User: A phenylalanine on a target strand lies against both the first and third helices of this minibinder. The target is a DUF1997 domain-containing protein from Synechococcus elongatus.

Target sequence: MLSQFAASQTVDLAINQPTARGLQDYLRQSQRIVYTLFNRDQLQVLGDDVYRFEMRPLQFFSLQLRPIVDLAVWTDEAGILQIQSRDCQLRGLDLLAARFQLDLEGELLAESSHHLTGEARLKVEVQMPPLLRLTPRPMLEAAGNALLKGVLLTIRQQIQRRLVEDYLLWSQESFCSSALPPQSN

Starting binder: DEERREARAFFAVLYAIARAFADDEDDDERARRVLRAFAEELVEPFAEGGNDEAVEFFSELLRELR

Folding the sequences together gives this model.
Amino acid sequence: MLSQFAASQTVDLAINQPTARGLQDYLRQSQRIVYTLFNRDQLQVLGDDVYRFEMRPLQFFSLQLRPIVDLAVWTDEAGILQIQSRDCQLRGLDLLAARFQLDLEGELLAESSHHLTGEARLKVEVQMPPLLRLTPRPMLEAAGNALLKGVLLTIRQQIQRRLVEDYLLWSQESFCSSALPPQSN
Amino acid sequence: DEERREARAFFAVLYAIARAFADDEDDDERARRVLRAFAEELVEPFAEGGNDEAVEFFSELLRELR
Repeated sequence: MLSQFAASQTVDLAINQPTARGLQDYLRQSQRIVYTLFNRDQLQVLGDDVYRFEMRPLQFFSLQLRPIVDLAVWTDEAGILQIQSRDCQLRGLDLLAARFQLDLEGELLAESSHHLTGEARLKVEVQMPPLLRLTPRPMLEAAGNALLKGVLLTIRQQIQRRLVEDYLLWSQESFCSSALPPQSN
Repeated sequence: DEERREARAFFAVLYAIARAFADDEDDDERARRVLRAFAEELVEPFAEGGNDEAVEFFSELLRELR
């Protein structure tokens, strides 16, 4: 019997500082954004806009677990940054003991020169263990949805903290011009 | 035993998900609290139903998440 959990979360970022370069152009720097949001030591580029992210290992009871997620990240023709999961593994877990599927989707777009908006959607299907078979379904679903909401809030916080900072840095790095013509009045 | 192994695997999946994108100890502590809250919401029906095996499992789980 499969349990299904789902959550979504919006992102809304205001840029309070004037810059010479627009947010839409920044969102086309999809690989830079991936490196800003994730530790490079934990990333492997698989090609075709796909990145393998190996998260920090964890120990849980006697299990030594290594979570791995493959993410496709690209900016479409409309200038919208897209994030979609491709594969998710939990190495160190006996797949016969538990089966699960994770589906993460997200978008970021420049709504104006001062405003990024977006949404993330997370769905998880996991096989319910027999020990929990008597759990009321609405209670299980509410608890699982709250767990996924917490994950999305963590992602939102990382986006809010890291992207604004990187955008301001990027706009200055690319705007630096050692070859500017002499100024005239 | 097999039921216990399957329950541990279920919570291992949820713990890994709760830890997703946690990159420092403060974020890691939050992930543990989220999973503890999930577990605590589920244990009450089993305690009310007198399911000692499930209650014992949740006791082990909450200790592991401390």

How should I read the comparisons?

Model: Every structure, gain, loss and tie is computed rather than measured. Each variant is compared with the parent sequence, the best binder so far. Changed residues are the binder's; the partners they touch are the target's.

User: In the first helix, Arg8 touches target Phe61, Ala12 touches Phe60 and Ala18 grazes Val151. Loop residue Asp23 salt-bridges Arg162. What would you expect from R8K+A12G+A18V+D23G?

Model: Probably no change in predicted binding, so the parent stays. Val18 meets target Leu147 and Val151, perhaps offsetting the lost salt bridge.

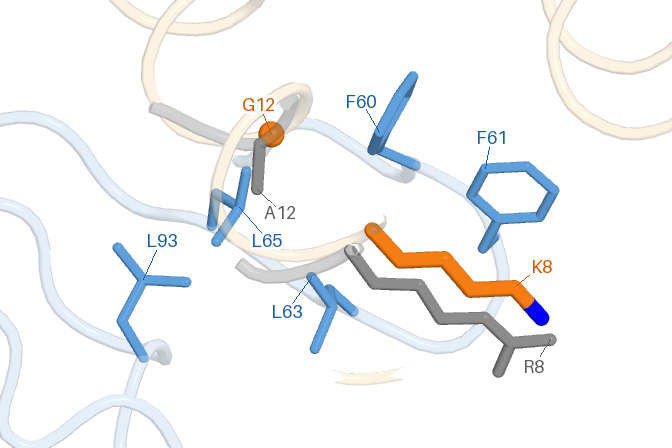
A12G and R8K near target Phe60 and Phe61, with old side chains gray, new ones orange and target residues blue. Throughout, dashed lines are the polar contacts of just the one model drawn; only those that persist from model to model count as bonds in the text.

User: Loop residue Phe21 nestles among target Phe38, Phe53, Leu104 and Ile155. Does binding survive F21L intact?

Model: Yes, in the prediction, though without gain. Leucine retains only Ile155, suggesting that the ring is dispensable.

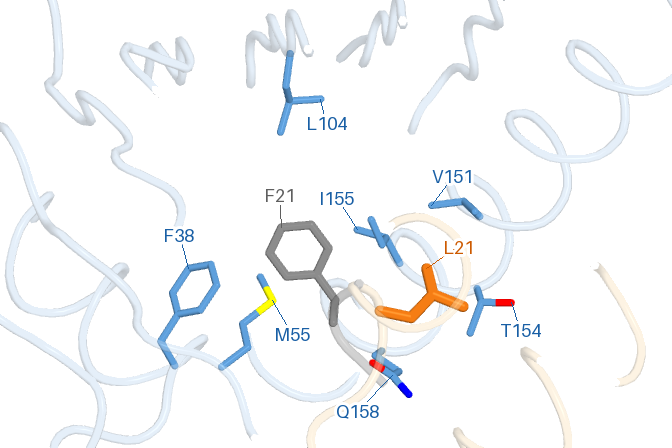
F21L near target Phe38, Leu104 and Ile155.

User: Arg30, in the second helix, skims target Thr154. How does R30T rank against the parent?

Model: Level in predicted binding. Threonine finds no lasting partner, but there is apparently little to lose.

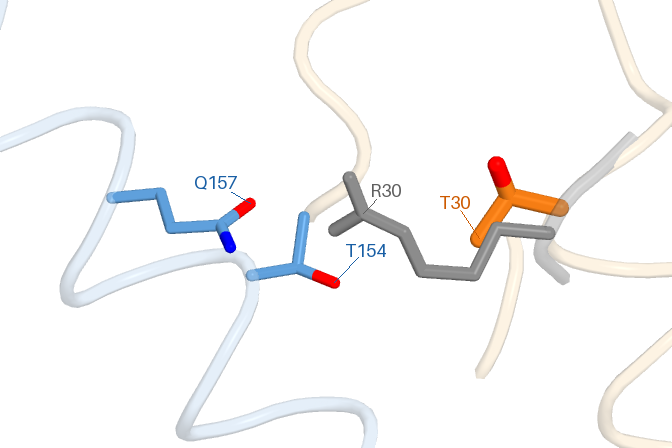
R30T near target Thr154 and Gln157.

User: Second-helix Phe46 rests against target Leu132 and Thr135, and third-helix Leu61 against Phe60 and Phe61. Which way does R8Q+F21L+F46K+L61F move binding?

Model: Sharply downward, by prediction. Lys46 trades its packing for a hydrogen bond to the backbone of target Leu131, and Gln8 loosens from Phe61. Charge on a greasy patch may be costly, though no change is isolated.

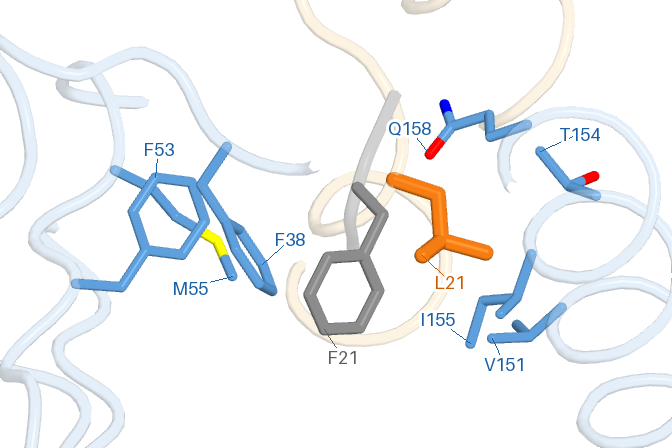
F21L near target Ile155 and Gln158.

User: First-helix Glu6 touches target Ala97 and Pro130. Suppose it and Arg30 change, as E6R+R30L. Is the binder poorer?

Model: No, it is predicted to be about as good. Arg6 keeps both partners and hydrogen-bonds to the backbone of target Leu96, while Leu30 has no stable contact. Neither original charge seems essential.

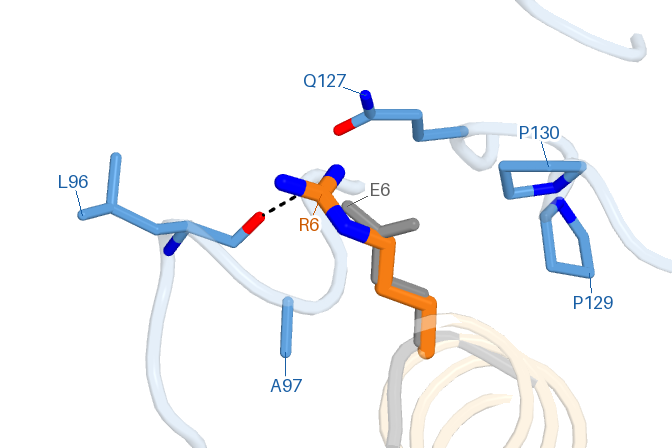
E6R near target Leu96, Ala97 and Pro130.

User: Early in the first helix, Glu3 salt-bridges target Arg133 and Ala7 touches Pro129 and Leu131. Loop residue Ala22 brushes Gln158. What might E3N+A7I+F21L+A22L do?

Model: Probably weaken binding greatly, the models say. The salt bridge disappears, Ile7 keeps alanine's partners and Leu22 meets target Thr154. Since F21L alone is neutral, lost charge pairing or added bulk may be responsible.

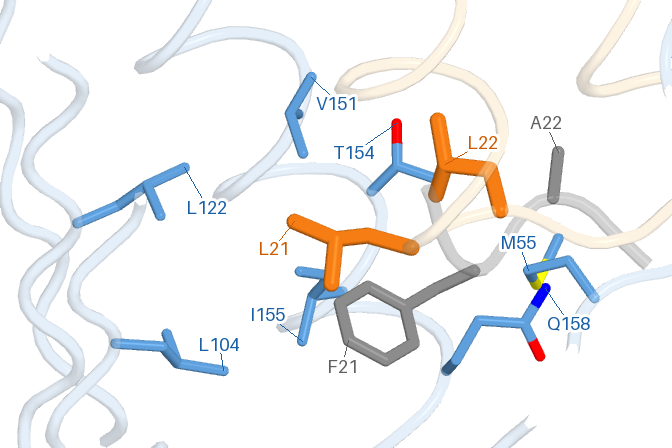
F21L and A22L near target Val151, Thr154 and Ile155.

User: Leu61 leans on target Phe60 and Phe61. Does binding hold up with L61I?

Model: Yes, predicted binding is about the same. Isoleucine reaches both rings, so the exact branching seems unimportant.

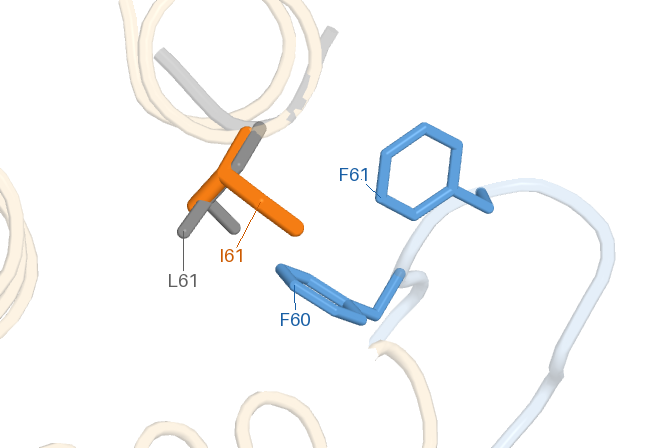
L61I beside target Phe60 and Phe61.

User: Second-helix Leu42 contacts target Met139 and Leu140, and third-helix Glu64 hydrogen-bonds to the backbone of Phe61. Where does D23R+R30K+L42H+E64P rank?

Model: Below the parent in predicted binding. Arg23 hydrogen-bonds to target Asn39 but faces the like charge of Arg162. His42 gives up Leu140, and Pro64 loses the hydrogen bond and may disturb its helix. Any of these could contribute.

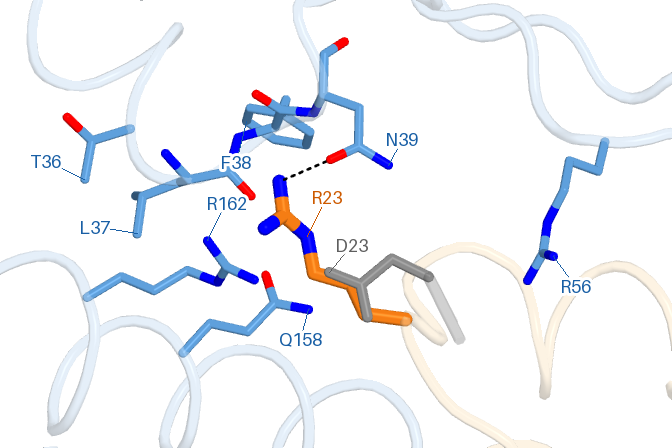
D23R near target Asn39 and Arg162.

User: The binder's Phe38, in the second helix, covers target Ala143, Gly144 and Leu147. Its Leu65, near the chain's end, grazes Phe60. Which direction for F38E+L65Y?

Model: Steeply downward in predicted binding, and the binder shifts position. Tyr65 meets target Phe60, while Glu38 lies against Ala146 and Leu147. A carboxylate on that nonpolar helix face is the likelier problem, though it is not tested alone.

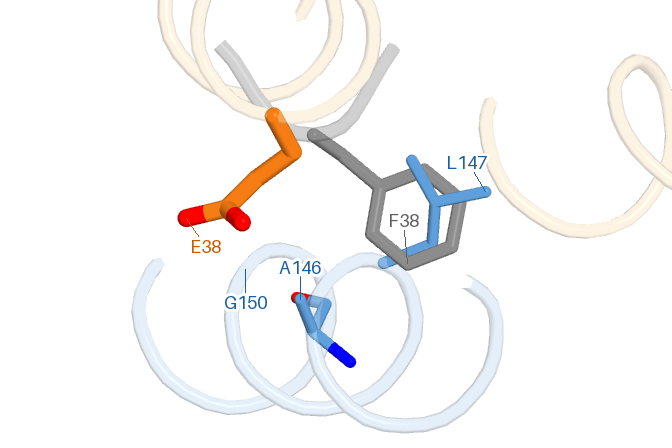
F38E near target Ala146 and Leu147, with the old binder laid onto the new pose.

User: In the third helix, Phe58 touches target Leu132 and Glu60 touches Phe61. Would F58I+E60N make a poorer binder?

Model: No, a better one by prediction, and it becomes the parent sequence. Both side chains actually lose contact, while binder Asn51 gains a hydrogen bond to the backbone of target Leu131. The contacts do not clearly explain the gain.

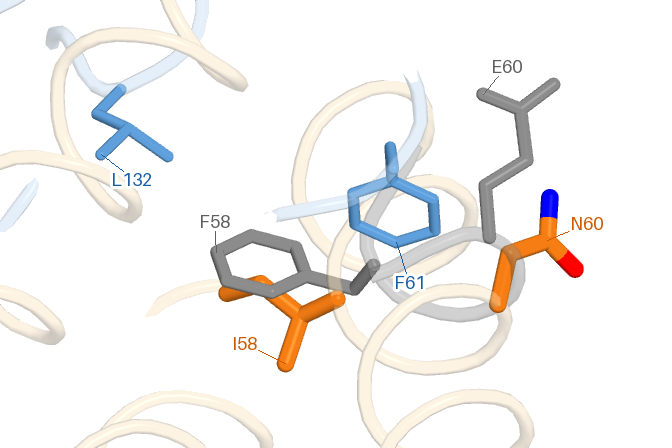
F58I and E60N near target Phe61 and Leu132.

User: In this parent, Ala12 touches target Phe60, loop residue Ala20 skims Met55 and Ile155, Leu42 touches Leu140, and Leu61 touches Phe61. What do you expect of A12E+A20L+L42A+L61A?

Model: Much weaker predicted binding. Leu20 reaches target Met55 and Val69, but Glu12 puts charge among Phe60, Leu63 and Leu65, and Ala42 loses Leu140. Buried charge and reduced packing are both plausible causes.

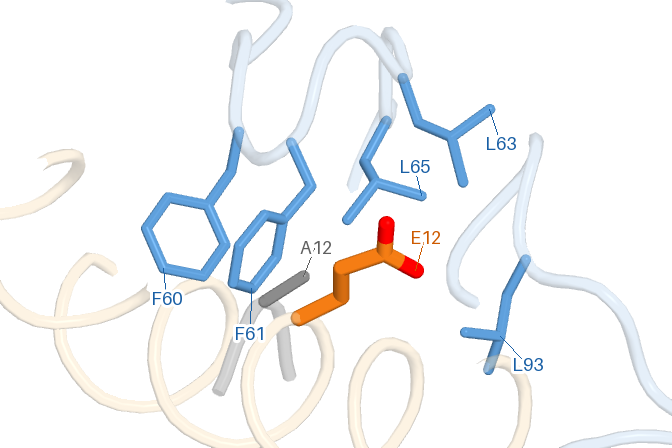
A12E among target Phe60, Leu63 and Leu65.

User: First-helix Phe11 contacts target Phe60 and Leu132, and Tyr15 contacts Leu58 and Phe60. With Asp23 and Phe46 also changed, does binding survive F11A+Y15F+D23R+F46L?

Model: Yes, predicted binding is level, so the parent stays. Ala11 touches target Phe61 instead, Phe15 keeps tyrosine's partners and Leu46 retains Thr135. Arg23 again faces Arg162, so that repulsion seems tolerable.

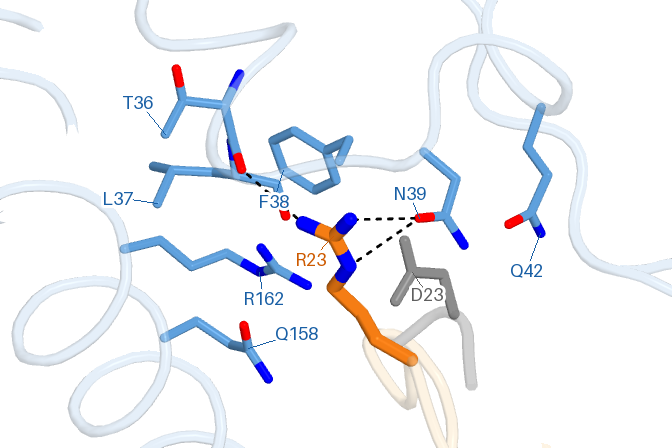
D23R near target Asn39, Gln158 and Arg162.

User: First-helix Leu14 sits against target Phe5 and Leu147. How does L14M rank?

Model: Above the parent in predicted binding, and it is carried forward. The partners are unchanged; the flexible, unbranched methionine may simply fit between them better.

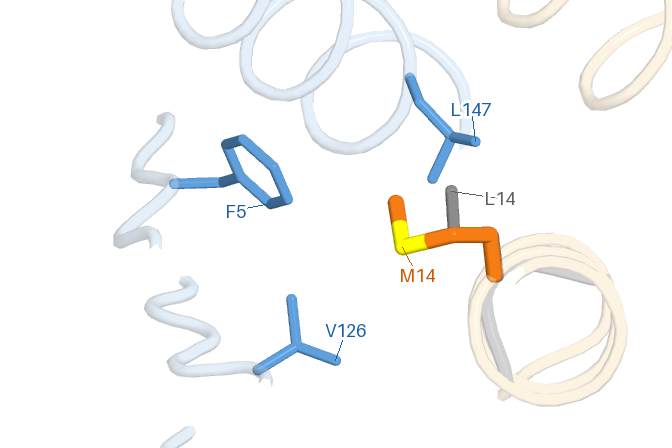
L14M near target Phe5, Val126 and Leu147.

User: Arg30 now rests against target Thr154. Which way does R30I move binding?

Model: Neither way, in the prediction. Isoleucine only brushes Thr154, and like threonine and leucine here, it suggests that this position contributes little.

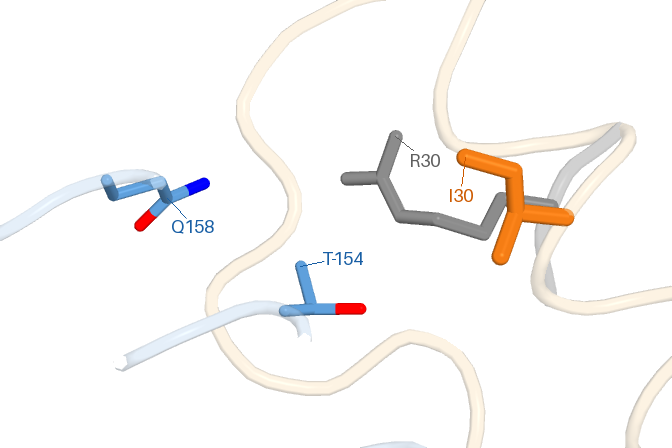
R30I near target Thr154 and Gln158.

User: Arg8 lies along target Phe61. Suppose R8Y is present. Is the binder poorer?

Model: No, it is predicted to be about as good. Tyrosine touches the same ring, apparently no more usefully than arginine.

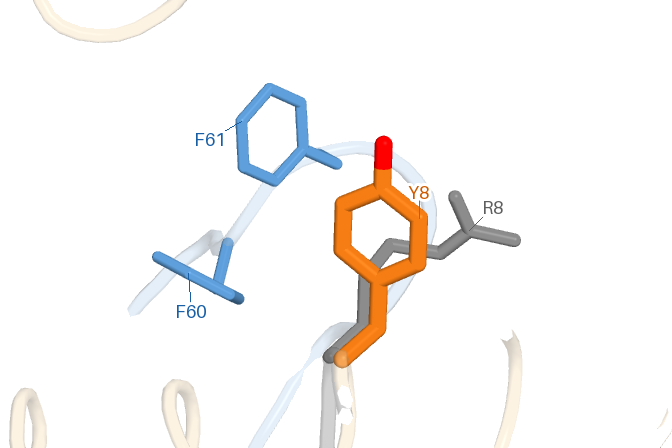
R8Y beside target Phe60 and Phe61.

User: Ala12 touches target Phe60 and Leu65 grazes it. Ala20 skims Met55 and Val151, while Phe21 contacts Val69, Leu71, Leu102, Leu104 and Ile155. What might A12G+A20L+F21L+L65F do?

Model: Probably strengthen binding, by prediction, making this the parent sequence. Leu20 meets target Leu102 and Val151, Leu21 meets Phe38, Phe53, Val69 and Ile155, and Phe65 reaches Phe60 and Phe61, while Gly12 makes only faint contact. The paired leucines may fill the pocket better, but the credit cannot be divided.

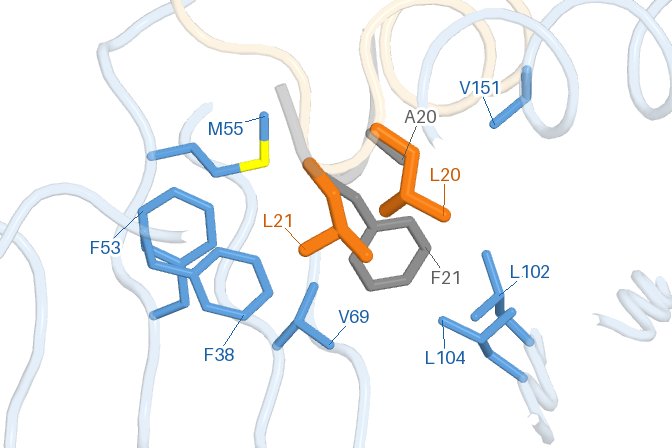
F21L and A20L among target Phe38, Phe53, Val69, Leu102 and Val151.

User: Ala22 brushes target Met55, Thr154 and Gln158, and second-helix Ala39 has no regular partner. Does binding survive A22L+A39F intact?

Model: No, it is predicted to weaken, although Leu22 gains target Thr154 and Ile155, and Phe39 gains Phe60. Crowding is possible: both variants containing A22L lose ground, though neither isolates it.

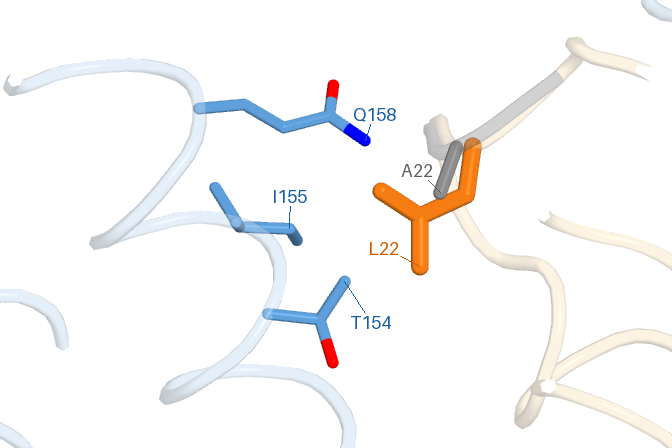
A22L near target Thr154, Ile155 and Gln158.

User: Glu6 now skims target Pro129 and Pro130, first-helix Ala16 touches Leu90, Leu21 occupies its pocket, and second-helix Leu35 touches Phe60. Where does E6R+A16E+L21D+L35F rank?

Model: Far below the parent in predicted binding. Asp21 abandons target Phe38, Phe53 and Val69 and hydrogen-bonds to Thr154, while Glu16 lies against Leu58 and Pro67. Phe35 keeps Phe60. Placing acids at nonpolar sites is the likely cost.

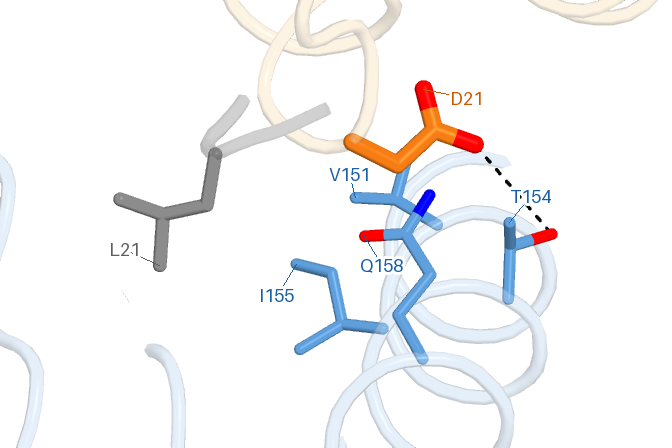
L21D near target Thr154, Ile155 and Gln158, with the old binder laid onto the new pose.

User: Which design is best overall, and what does this target want?

Model: The best carries A12G+L14M+A20L+F21L+F58I+E60N+L65F, with a confidently modelled interface and far better predicted binding than the start.

Final binder: DEERREARAFFGVMYAIARLLADDEDDDERARRVLRAFAEELVEPFAEGGNDEAVEFISNLLREFR

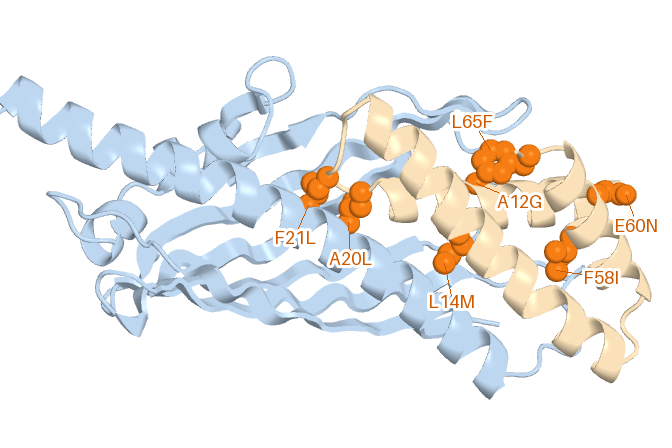
The final complex, with the target pale blue, the binder pale orange and side chains that differ from the start as orange spheres.

The predictions favor broad nonpolar packing. Methionine suits binder position 14, between target Phe5 and Leu147, and this is the only gain traced to a single change. The best design pairs leucines at 20 and 21 in the pocket around target Phe53, Leu102 and Ile155, and sets Tyr15, Leu61 and Phe65 around the target's Phe60 and Phe61 rings. Binder Phe38, Leu42 and Phe46 cover the target's surface from Leu132 to Leu147, and are best kept hydrophobic.

Binder positions 6, 8, 23 and 30 appear tolerant, while 12 and 22 seem safest small. The predictions disfavor variants with acids at 12, 16, 21 or 38, lysine at 46, histidine or alanine at 42, or proline at 64, although each appears only alongside other changes.